A glutamate on one of the target's helices, with a lysine as its neighbour, lay where the heavy-chain loops of the starting antibody converged. The target was a DUF3990 domain-containing protein from Bacillota, and the binder was an antibody Fv made of VH and VL. All structures and outcomes here were computed rather than measured, with each change in binding reflecting how a prediction rated that mutant's interface.

Target sequence: MESKIILFHSDEESKCKKFVEEENSLIISENSKDDIWLGKGMYFWDNKGNANWWKVKQESRHKDKRYSIVIVNAVLNSLLDLTDFEVYMKMEELWQEVCKLCNLDSNVPVGKKLNFLYETLNFEEKYDLIKIYGKYNRTPNKGFFKFDYQSMKSEPTLNIKCIYSIRNEKCIVEKEIKEE

Starting design: VH: EVKLHQSGAELVNPGASVKISCKAPGYTFRGLYTEWVKQRPGHGLEWIGEINAKNGKTNYNEKFKDKATFTADTSSNTAYMQLSSLTSDDSAVYYCAKQSFRYWGQGTTVTVSS VL: DIELTQSPSSMYASLGERVTITCKASQDVLRQVNWFQQKPGKSPKTLIYHSWMLNDGVPSRFSGSGSGQDYSLIISSLEFEDMGIYYCLQDLFGRATFGGGTKLELK

Co-folded model of the target and the binder:
């Protein structure tokens, strides 16, 4: 049974049109800050609200550009789920083994680790997409989650966002631009 | 479910050549290697080599580099292996595989008459 | 080339039994190990890839583990349809080699 998910990508309107209209047209991020995240790949949010939030943020930064949201339906059969504790631990063990065998510095951003695994250990043929939680630190605020969590070590938050990076378009079964 | 379809069995004379095909679904074929494997009755499996259909890059096991030649046709999503100068040692079942051996073809039996 | 040594070469097991098959590599293969099953007269069917990932349509009674040079395939509760020959393979850096196989027969 194939597991599927709907994912959302915010980008410049022209890039979104090209991606939807062409095969093998993933909008690959090659930004240096991707090293801190998931490296190369096309980045997606798991809900429309986060994609809208990102779109508005980008439009305020680049007022001369129009932005759109792409919706994809993706299969999860070949998912590297780094939000799963057991998967995370296996990947940490693998990374330490790789560094020992290849004499590498193990203290590098996760995006560099993933790029290395995809390039050197053929992860492209094993994992089509990667899932992570991103922590977005903000000043503590008032609102729906506000409560005195005094001695609690955990609490509800909006500051954790689910992010996917698609490395192989094979997992995308449907793609379209969100109608306004 | 990925389905790889190989061409049918071959009965050939010594010294001849054969060409085996392996057709994959388009979403599996592009940008990925097709692997080729030999299996003789009572023997283990041997990796022959691989071809990436998108860029034509090939890697051959040294044992087979003078025996096998790989080609690919992206318009038909089909990879090919040609075996040349056939001898009785080449009688075997030949498999294709894709996505790091996650999916296998049904096999092609080659019989070289003695 | 990286050698893979499977143990045992053959075995008998009863229905419902837990079965473990091992594969030892001549060097660290960084978990780039697959396990596949081949029934008589049939093509290979991959069960486990990347040492621990269950392949599409494979029953959950199959699992894989291991690291470094030592890998295992586990069948938690043997079923009649599980009879056949089991192989490991490694494809570290794109050069594949295969274990000698383990024939699993009903006791």
């Amino acid at each position: 049974m194939e597991s599927k998910i709907i994912l959302f990508h915010s980008d410049e309107e022209s890039k979104c049109k090209k991606f939807v209209e062409e095969e093998n047209s993933l909008i690959i991020s090659e930004n240096s800050k991707d090293d801190i995240w998931l490296g190369k790949g096309m980045y997606f949010w798991d809900n429309k609200g986060n994609a809208n939030w990102w779109k508005v943020k980008q439009e305020s930064r680049h007022k001369d550009k129009r932005y759109s949201i792409v919706i994809v339906n993706a299969v999860l059969n070949s998912l590297l789920d780094l939000t799963d504790f057991e998967v995370y631990m296996k990947m940490e063990e693998l990374w330490q083994e790789v560094c020992k065998l290849c004499n590498l510095d193990s203290n590098v951003p996760v995006g560099k680790k993933l790029n290395f695994l995809y390039e050197t250990l053929n992860f492209e043929e094993k994992y089509d997409l990667i899932k992570i939680y991103g922590k977005y630190n903000r000043t503590p605020n008032k609102g729906f989650f506000k409560f005195d969590y005094q001695s609690m070590k955990s609490e509800p938050t909006l500051n954790i966002k689910c992010i996917y990076s698609i490395r192989n378009e094979k997992c995308i079964v449907e793609k379209e631009i969100k109608e306004e | 479910e990925v389905k790889l379809h190989q061409s049918g069995a071959e009965l050939v004379n010594p010294g001849a050549s054969v060409k085996i095909s392996c057709k994959a679904p388009g979403y599996t074929f592009r940008g990925l290697y097709t692997e080729w494997v030999k299996q003789r009755p009572g023997h283990g499996l041997e990796w022959i080599g691989e071809i990436n259909a998108k860029n034509g890059k090939t890697n051959y096991n040294e044992k087979f580099k003078d025996k096998a030649t790989f080609t690919a046709d992206t318009s038909s999503n089909t990879a090919y292996m040609q075996l040349s100068s056939l001898t009785s040692d080449d009688s075997a079942v030949y498999y294709c595989a894709k996505q790091s051996f996650r999916y296998w073809g049904q096999g092609t039996t080659v019989t070289v008459s003695s | 080339d990286i050698e893979l040594t499977q143990s045992p070469s053959s075995m008998y097991a009863s229905l419902g039994e837990r079965v473990t098959i091992t594969c030892k590599a001549s060097q660290d293969v960084l978990r780039q190990v697959n396990w596949f099953q081949q029934k008589p007269g049939k093509s290979p069917k991959t069960l486990i890839y990347h040492s621990w990932m269950l392949n599409d349509g494979v029953p959950s009674r199959f699992s894989g583990s291991g690291s470094g040079q030592d890998y295992s395939l586990i069948i938690s509760s043997l079923e009649f349809e599980d009879m056949g020959i089991y192989y490991c393979l490694q494809d570290l850096f794109g050069r594949a080699t295969f274990g000698g196989g383990t024939k699993l027969e009903l006791k």

Numbering runs sequentially along each chain and follows no antibody scheme. Binder residues are marked VH or VL, and all others belong to the target.

That glutamate was Glu125, met by VH Leu32, VH Tyr33 and VH Ser100. VL His50 lay against nearby Phe123, Lys126 and Tyr127. VL also covered a helical face where the hydrophobic Leu94, Val98 and Leu101 sat beside the charged Lys90, Glu93 and Glu97. This starting antibody was the first working design, and only a mutant that ranked better could replace it.

## Mutant 1: VH 30 and VL 49

Changing VH arginine 30 to lysine and VL tyrosine 49 to methionine gave a mutant that ranked far worse. VH Arg30, in CDR-H1, had only grazed Lys170, while the framework residue VL Tyr49 had lightly touched Asn77, Ser78 and Lys126. The mutant could not be placed on the target with confidence. Such faint contacts did not explain the drop, and neither edit could be singled out.

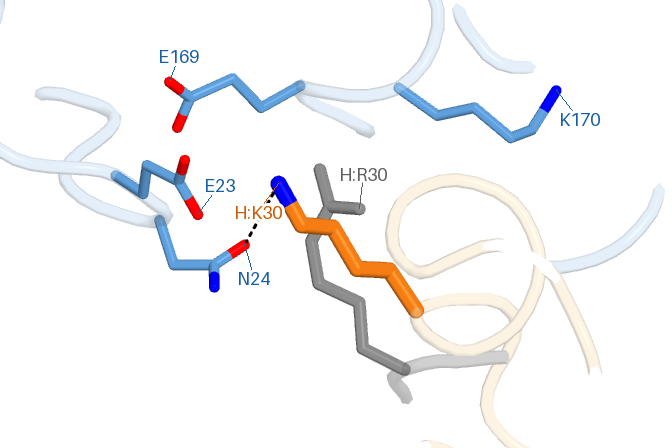
VH arginine 30 to lysine is shown near Glu23, Asn24, Glu169 and Lys170, with the old side chain gray, the new one orange and target residues blue. Only one of the repeated predictions is pictured each time, with dashes for its possible hydrogen bonds; the discussion ignores those that don't recur across predictions.

## Mutant 2: VL 49

VL tyrosine 49 to aspartate, made alone, underperformed badly in silico. The tyrosine had rested at the edge of Asn77, Ser78 and Lys126, and without it no reliable complex emerged. The position evidently mattered more than its contacts suggested. Perhaps the ring filled space that a short, charged side chain could not.

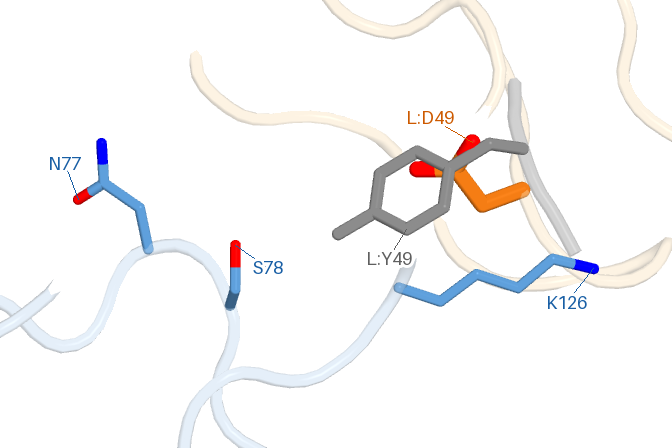
VL tyrosine 49 to aspartate is shown beside target Asn77, Ser78 and Lys126.

## Mutant 3: VH 100

With VH serine 100 to alanine, in CDR-H3, the mutant ranked better and became the working design. Serine had hydrogen-bonded to Glu125 and Lys126, whereas alanine simply packed against them. Elsewhere, VL Asp91 gained a salt bridge to Lys126, and Lys170 picked up packing from VH Leu32 and a hydrogen bond from VH Gln99.

A hydroxyl must shed water to enter an interface, so its hydrogen bonds are not always a net gain. Removing this one may have freed Lys126 to pair with a charged partner.

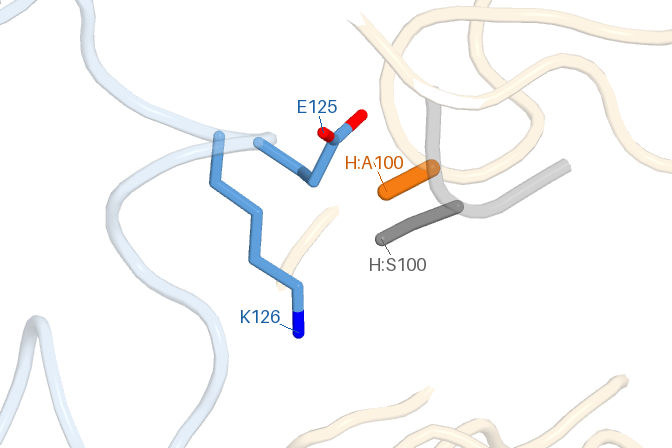
VH serine 100 to alanine is shown against target Glu125 and Lys126.

## Mutant 4: VH 103

VH tyrosine 103 to histidine ranked about level with the working design and was not kept. Neither ring made a consistent target contact from this CDR-H3 position, which probably explains the tolerance. VH Gln99 and VH Ala100 gained contacts with Glu125 while VH Leu32 lost Lys170, to no net benefit.

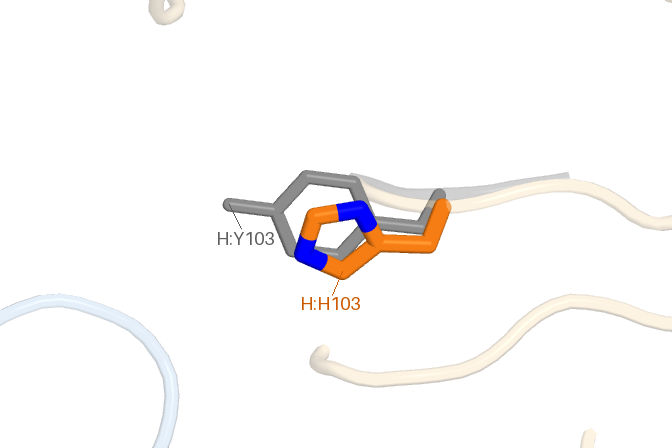
VH tyrosine 103 to histidine is shown with the old binder laid onto the new pose and no target residue near enough to draw.

## Mutant 5: VH 27

The edit of VH tyrosine 27 to proline, in CDR-H1, left the ranking essentially unchanged. Tyrosine had brushed Lys170, while proline lay against Glu23 and had a backbone hydrogen bond with Asn24. New contacts at the rim thus brought no advantage, and the tyrosine stayed.

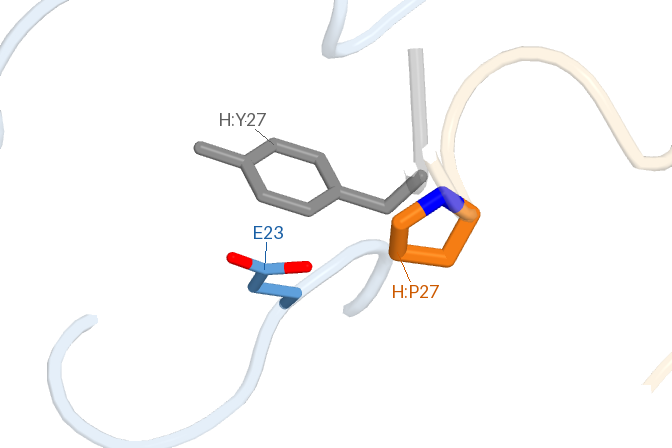
VH tyrosine 27 to proline is shown near target Glu23, with the old binder superposed on the new pose.

## Mutant 6: VH 99 and VL 31

Pairing VH glutamine 99 to glycine with VL arginine 31 to lysine produced a near tie, and neither edit was retained. In CDR-H3, glycine gave up the glutamine's hydrogen bonds to Ser78 and Lys170 and only skimmed Glu125. In CDR-L1, lysine preserved the arginine's salt bridges to Glu93 and Glu97 and its contact with Leu94. The glutamine's bonds therefore looked dispensable, unless the two edits offset each other.

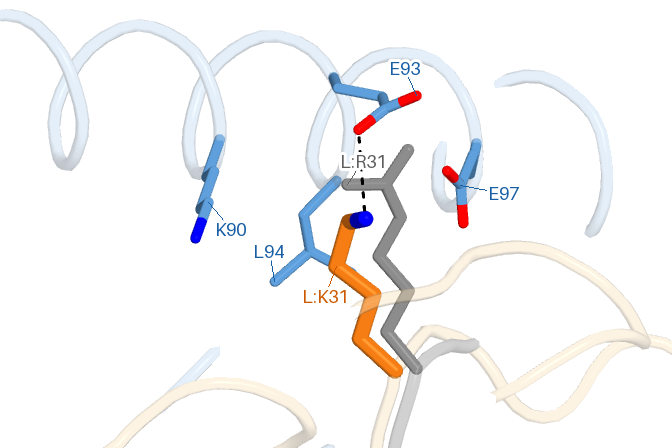
VL arginine 31 to lysine is shown among target Lys90, Glu93, Leu94 and Glu97.

## Mutant 7: VL 49 and VL 52

A mutant carrying VL tyrosine 49 to asparagine and VL tryptophan 52 to phenylalanine ranked far worse. The tyrosine had made glancing contact with Asn77, Lys126 and Tyr127, and the CDR-L2 tryptophan had leaned on Lys90. The new complex was too uncertain to interpret. Given mutant 2, losing the ring at VL 49 may have been enough, so the phenylalanine's effect remained unknown.

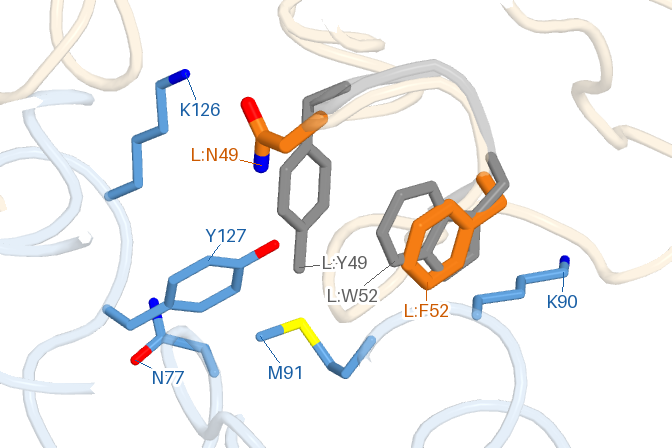
VL tryptophan 52 to phenylalanine and VL tyrosine 49 to asparagine are shown with target Asn77, Lys90, Met91, Lys126 and Tyr127.

## Mutant 8: VL 92

VL leucine 92 to methionine, in CDR-L3, underperformed the working design in silico. A marginal contact with Leu121 became an equally marginal one with Leu101, which hardly accounted for the loss. Branched leucine may have supported the loop better than the more flexible methionine.

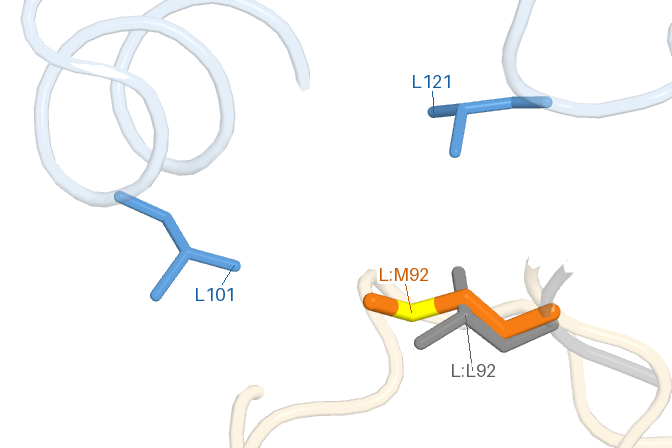
VL leucine 92 to methionine is shown near target Leu101 and Leu121.

## Mutant 9: VH 33

Changing VH tyrosine 33 to leucine made no real difference to the ranking, and the edit was dropped. This CDR-H1 residue still packed against Glu125, although its backbone hydrogen bond to that glutamate disappeared. An aliphatic side chain apparently served about as well as the ring.

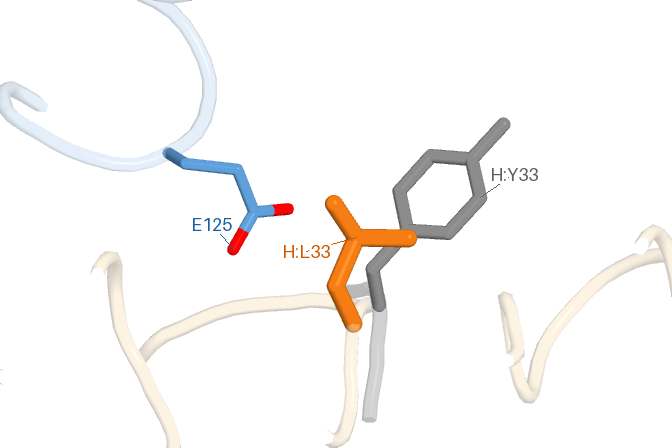
VH tyrosine 33 to leucine is shown next to target Glu125.

## Mutant 10: VH 27 and VH 32

VH tyrosine 27 to tryptophan and VH leucine 32 to phenylalanine together ranked on a par with the working design, which stood. The tryptophan found no lasting partner in place of the tyrosine's slight touch on Lys170. The phenylalanine stayed against Glu125 and added a backbone hydrogen bond there, but lost the leucine's packing on Lys170. VL Asp56 also drew away from Asn77, so gains and losses may have cancelled.

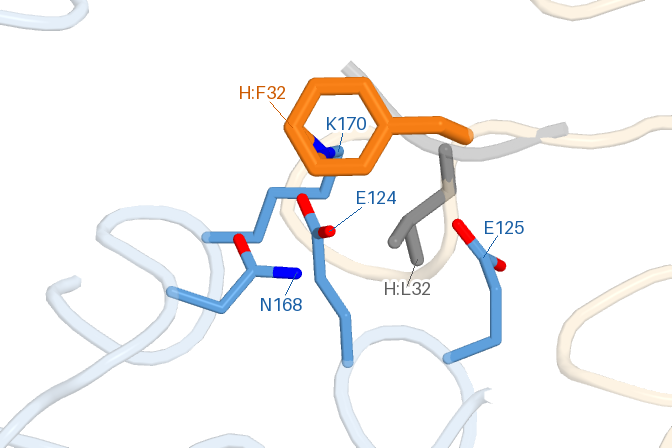
VH leucine 32 to phenylalanine is shown with target Glu124, Glu125, Asn168 and Lys170.

## Mutant 11: VL 52

After VL tryptophan 52 to aspartate, the antibody ranked far worse. The indole had rested on Lys90, and the mutant had no trustworthy docked position. An acid might seem a natural partner for lysine, but much of a lysine side chain is hydrocarbon. The result suggested that a broad nonpolar surface was worth more here than an opposite charge.

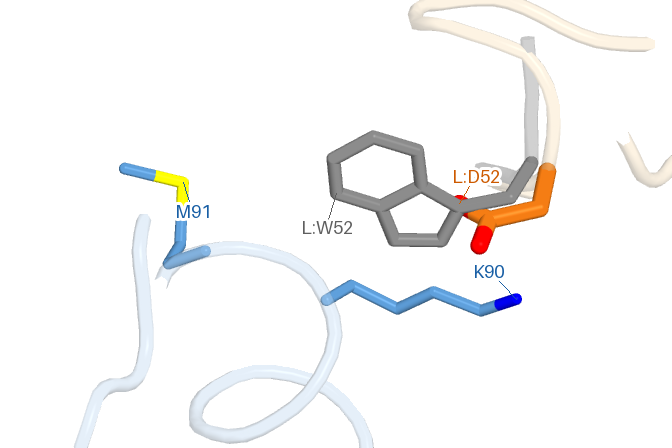
VL tryptophan 52 to aspartate is shown by target Lys90 and Met91, with the mutant laid onto the earlier design's pose.

## Mutant 12: VH 32 and VL 31

The combination of VH leucine 32 to tryptophan and VL arginine 31 to phenylalanine outperformed the working design in silico, and both edits were carried forward. VH Trp32 kept the packing on Lys170 and traded packing on Glu125 for a backbone hydrogen bond. VL Phe31 lay against Glu93 and Leu94, giving up the salt bridges to Glu93 and Glu97 but also removing a positive charge near Lys90. Meanwhile VL Trp52 reached Met91, and VH Arg30 settled against Lys170 as VH Gln99 lost its hydrogen bond there.

Exposed salt bridges compete with water, so covering Leu94 without repelling Lys90 may have been the better bargain. Because the edits came together, neither could claim the gain.

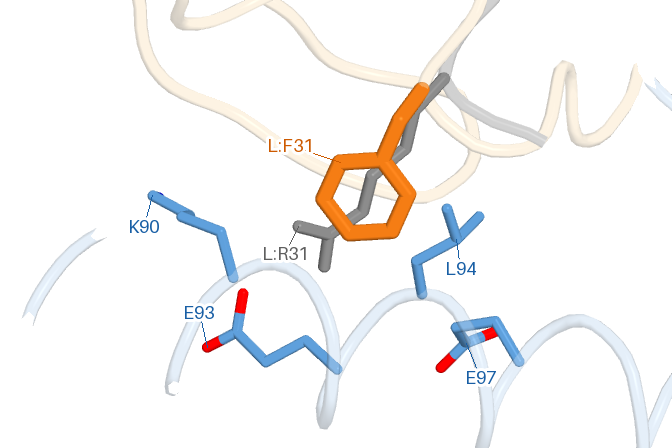
VL arginine 31 to phenylalanine is shown facing target Lys90, Glu93, Leu94 and Glu97.

## Mutant 13: VH 32 and VH 102

VH tryptophan 32 to tyrosine, made with VH arginine 102 to tyrosine, ranked far worse. The tryptophan had engaged Glu125 and Lys170, and the CDR-H3 arginine had hydrogen-bonded to Ser78 and the backbone of Asn77. No dependable arrangement was predicted for the mutant. Tyrosine offers less surface than tryptophan and fewer hydrogen-bond donors than arginine, so either edit could have been responsible.

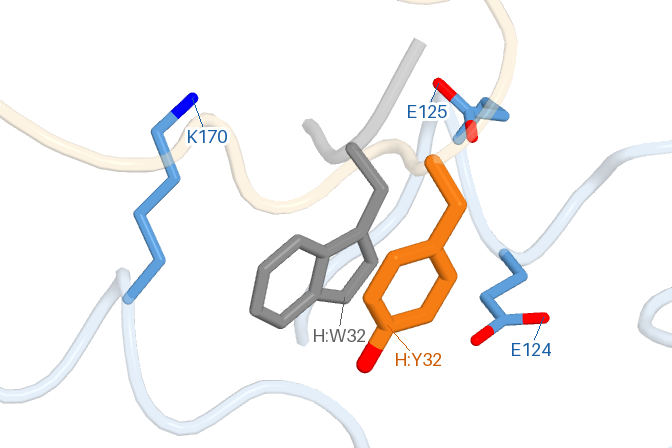
VH tryptophan 32 to tyrosine is shown near target Glu124, Glu125 and Lys170.

## Mutant 14: VL 49

With VL tyrosine 49 to tryptophan, the mutant ranked better and took over as the working design. Where tyrosine had just reached Asn77, Ser78 and Lys126, tryptophan packed against Lys126 and Tyr127, and VL His50 gave up its own contact with Lys126. The larger ring probably filled the space more completely. This fitted the earlier results, since every mutant lacking an aromatic ring here had ranked far worse, although only aspartate had been tested alone.

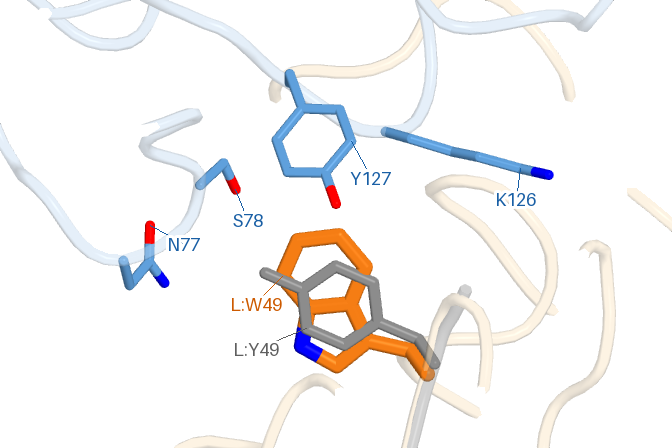
VL tyrosine 49 to tryptophan is shown with target Asn77, Ser78, Lys126 and Tyr127.

## Mutant 15: VL 30 and VL 31

VL leucine 30 to isoleucine plus VL phenylalanine 31 to tyrosine ranked about the same and was not adopted. Isoleucine kept Val98 and Leu101 but exchanged Glu97 and Leu121 for Leu94. Tyrosine retained the ring's packing and added a hydrogen bond to Glu93. VL Phe93 gained Leu101, while VL Trp52 lost Met91. This face seemed to accept more than one arrangement of similar side chains.

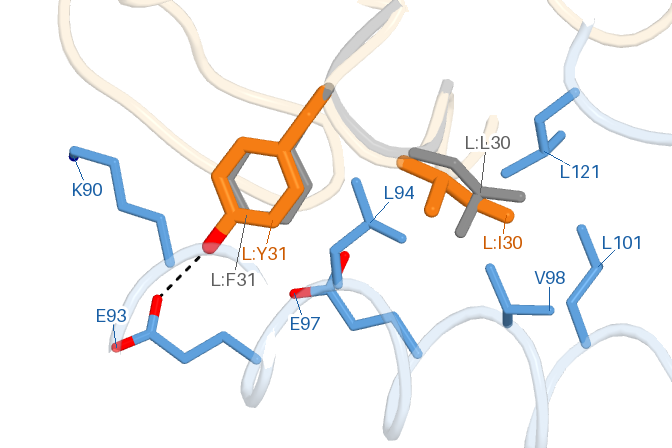
VL leucine 30 to isoleucine and VL phenylalanine 31 to tyrosine are shown with target residues including Glu93, Leu94, Val98, Leu101 and Leu121.

## Mutant 16: VH 102 and VL 31

Combining VH arginine 102 to methionine with VL phenylalanine 31 to valine gave a mutant that underperformed by a wide margin in silico. Methionine lost the bonds to Asn77 and Ser78 and formed nothing stable instead, while valine kept Leu94 but not Glu93. VH Arg30 also lost its contacts with Glu2, Asn77 and Cys171. New packing by VH Gln99 on Lys170 and VL Trp49 on Ser78 did not compensate. Together with mutant 13, this cast suspicion on removing VH Arg102, though that change was never isolated.

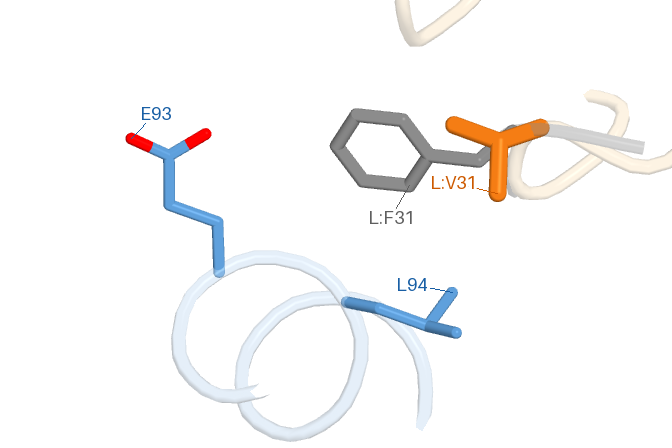
VL phenylalanine 31 to valine is shown beside target Glu93 and Leu94.

## What the predictions favored

Mutant 14 was the best design and ranked far better than the start. It carried VH leucine 32 to tryptophan, VH serine 100 to alanine, VL arginine 31 to phenylalanine and VL tyrosine 49 to tryptophan, and its interface was predicted with confidence.

Final design: VH: EVKLHQSGAELVNPGASVKISCKAPGYTFRGWYTEWVKQRPGHGLEWIGEINAKNGKTNYNEKFKDKATFTADTSSNTAYMQLSSLTSDDSAVYYCAKQAFRYWGQGTTVTVSS VL: DIELTQSPSSMYASLGERVTITCKASQDVLFQVNWFQQKPGKSPKTLIWHSWMLNDGVPSRFSGSGSGQDYSLIISSLEFEDMGIYYCLQDLFGRATFGGGTKLELK

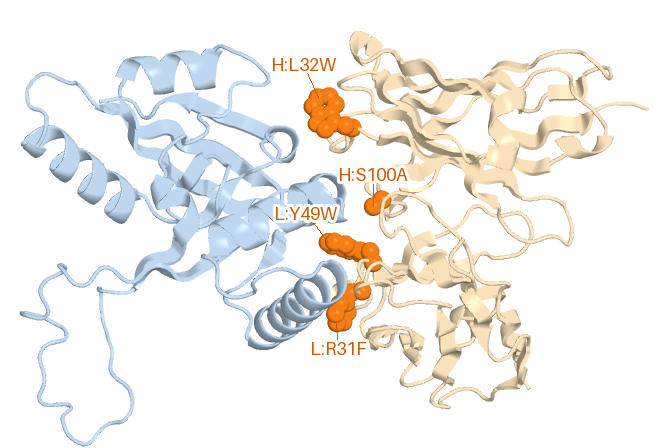
The whole final complex is shown with the target pale blue, the binder pale orange and the side chains that differ from the start as orange spheres.

Around Lys126 and Tyr127, the predictions favored nonpolar packing with polar partners close by. Alanine at VH 100 and tryptophan at VL 49 had the clearest support, each from a single edit. In the final model, VL Asp91 and VL Gln32 bonded to Lys126, VL His50 bonded to Tyr127, and VH Trp32 and VH Tyr33 held Glu125 through backbone hydrogen bonds.

On the helical face, they favored hydrophobic bulk despite the surrounding charges: tryptophan at VL 52 over Lys90 and Met91, a branched aliphatic residue at VL 30, and an aromatic ring at VL 31, whose benefit was seen only alongside VH Trp32. Near Asn77 and Ser78, the favored design kept the hydrogen-bond donors VH Arg30 and VH Arg102, although neither was tested alone.

The edits tried at VH 27, 33, 99 and 103 offered no predicted gain. The predictions argued against aspartate at VL 49 or VL 52 and methionine at VL 92 and, less directly, against other nonaromatic residues at VL 49 or giving up the arginine at VH 102.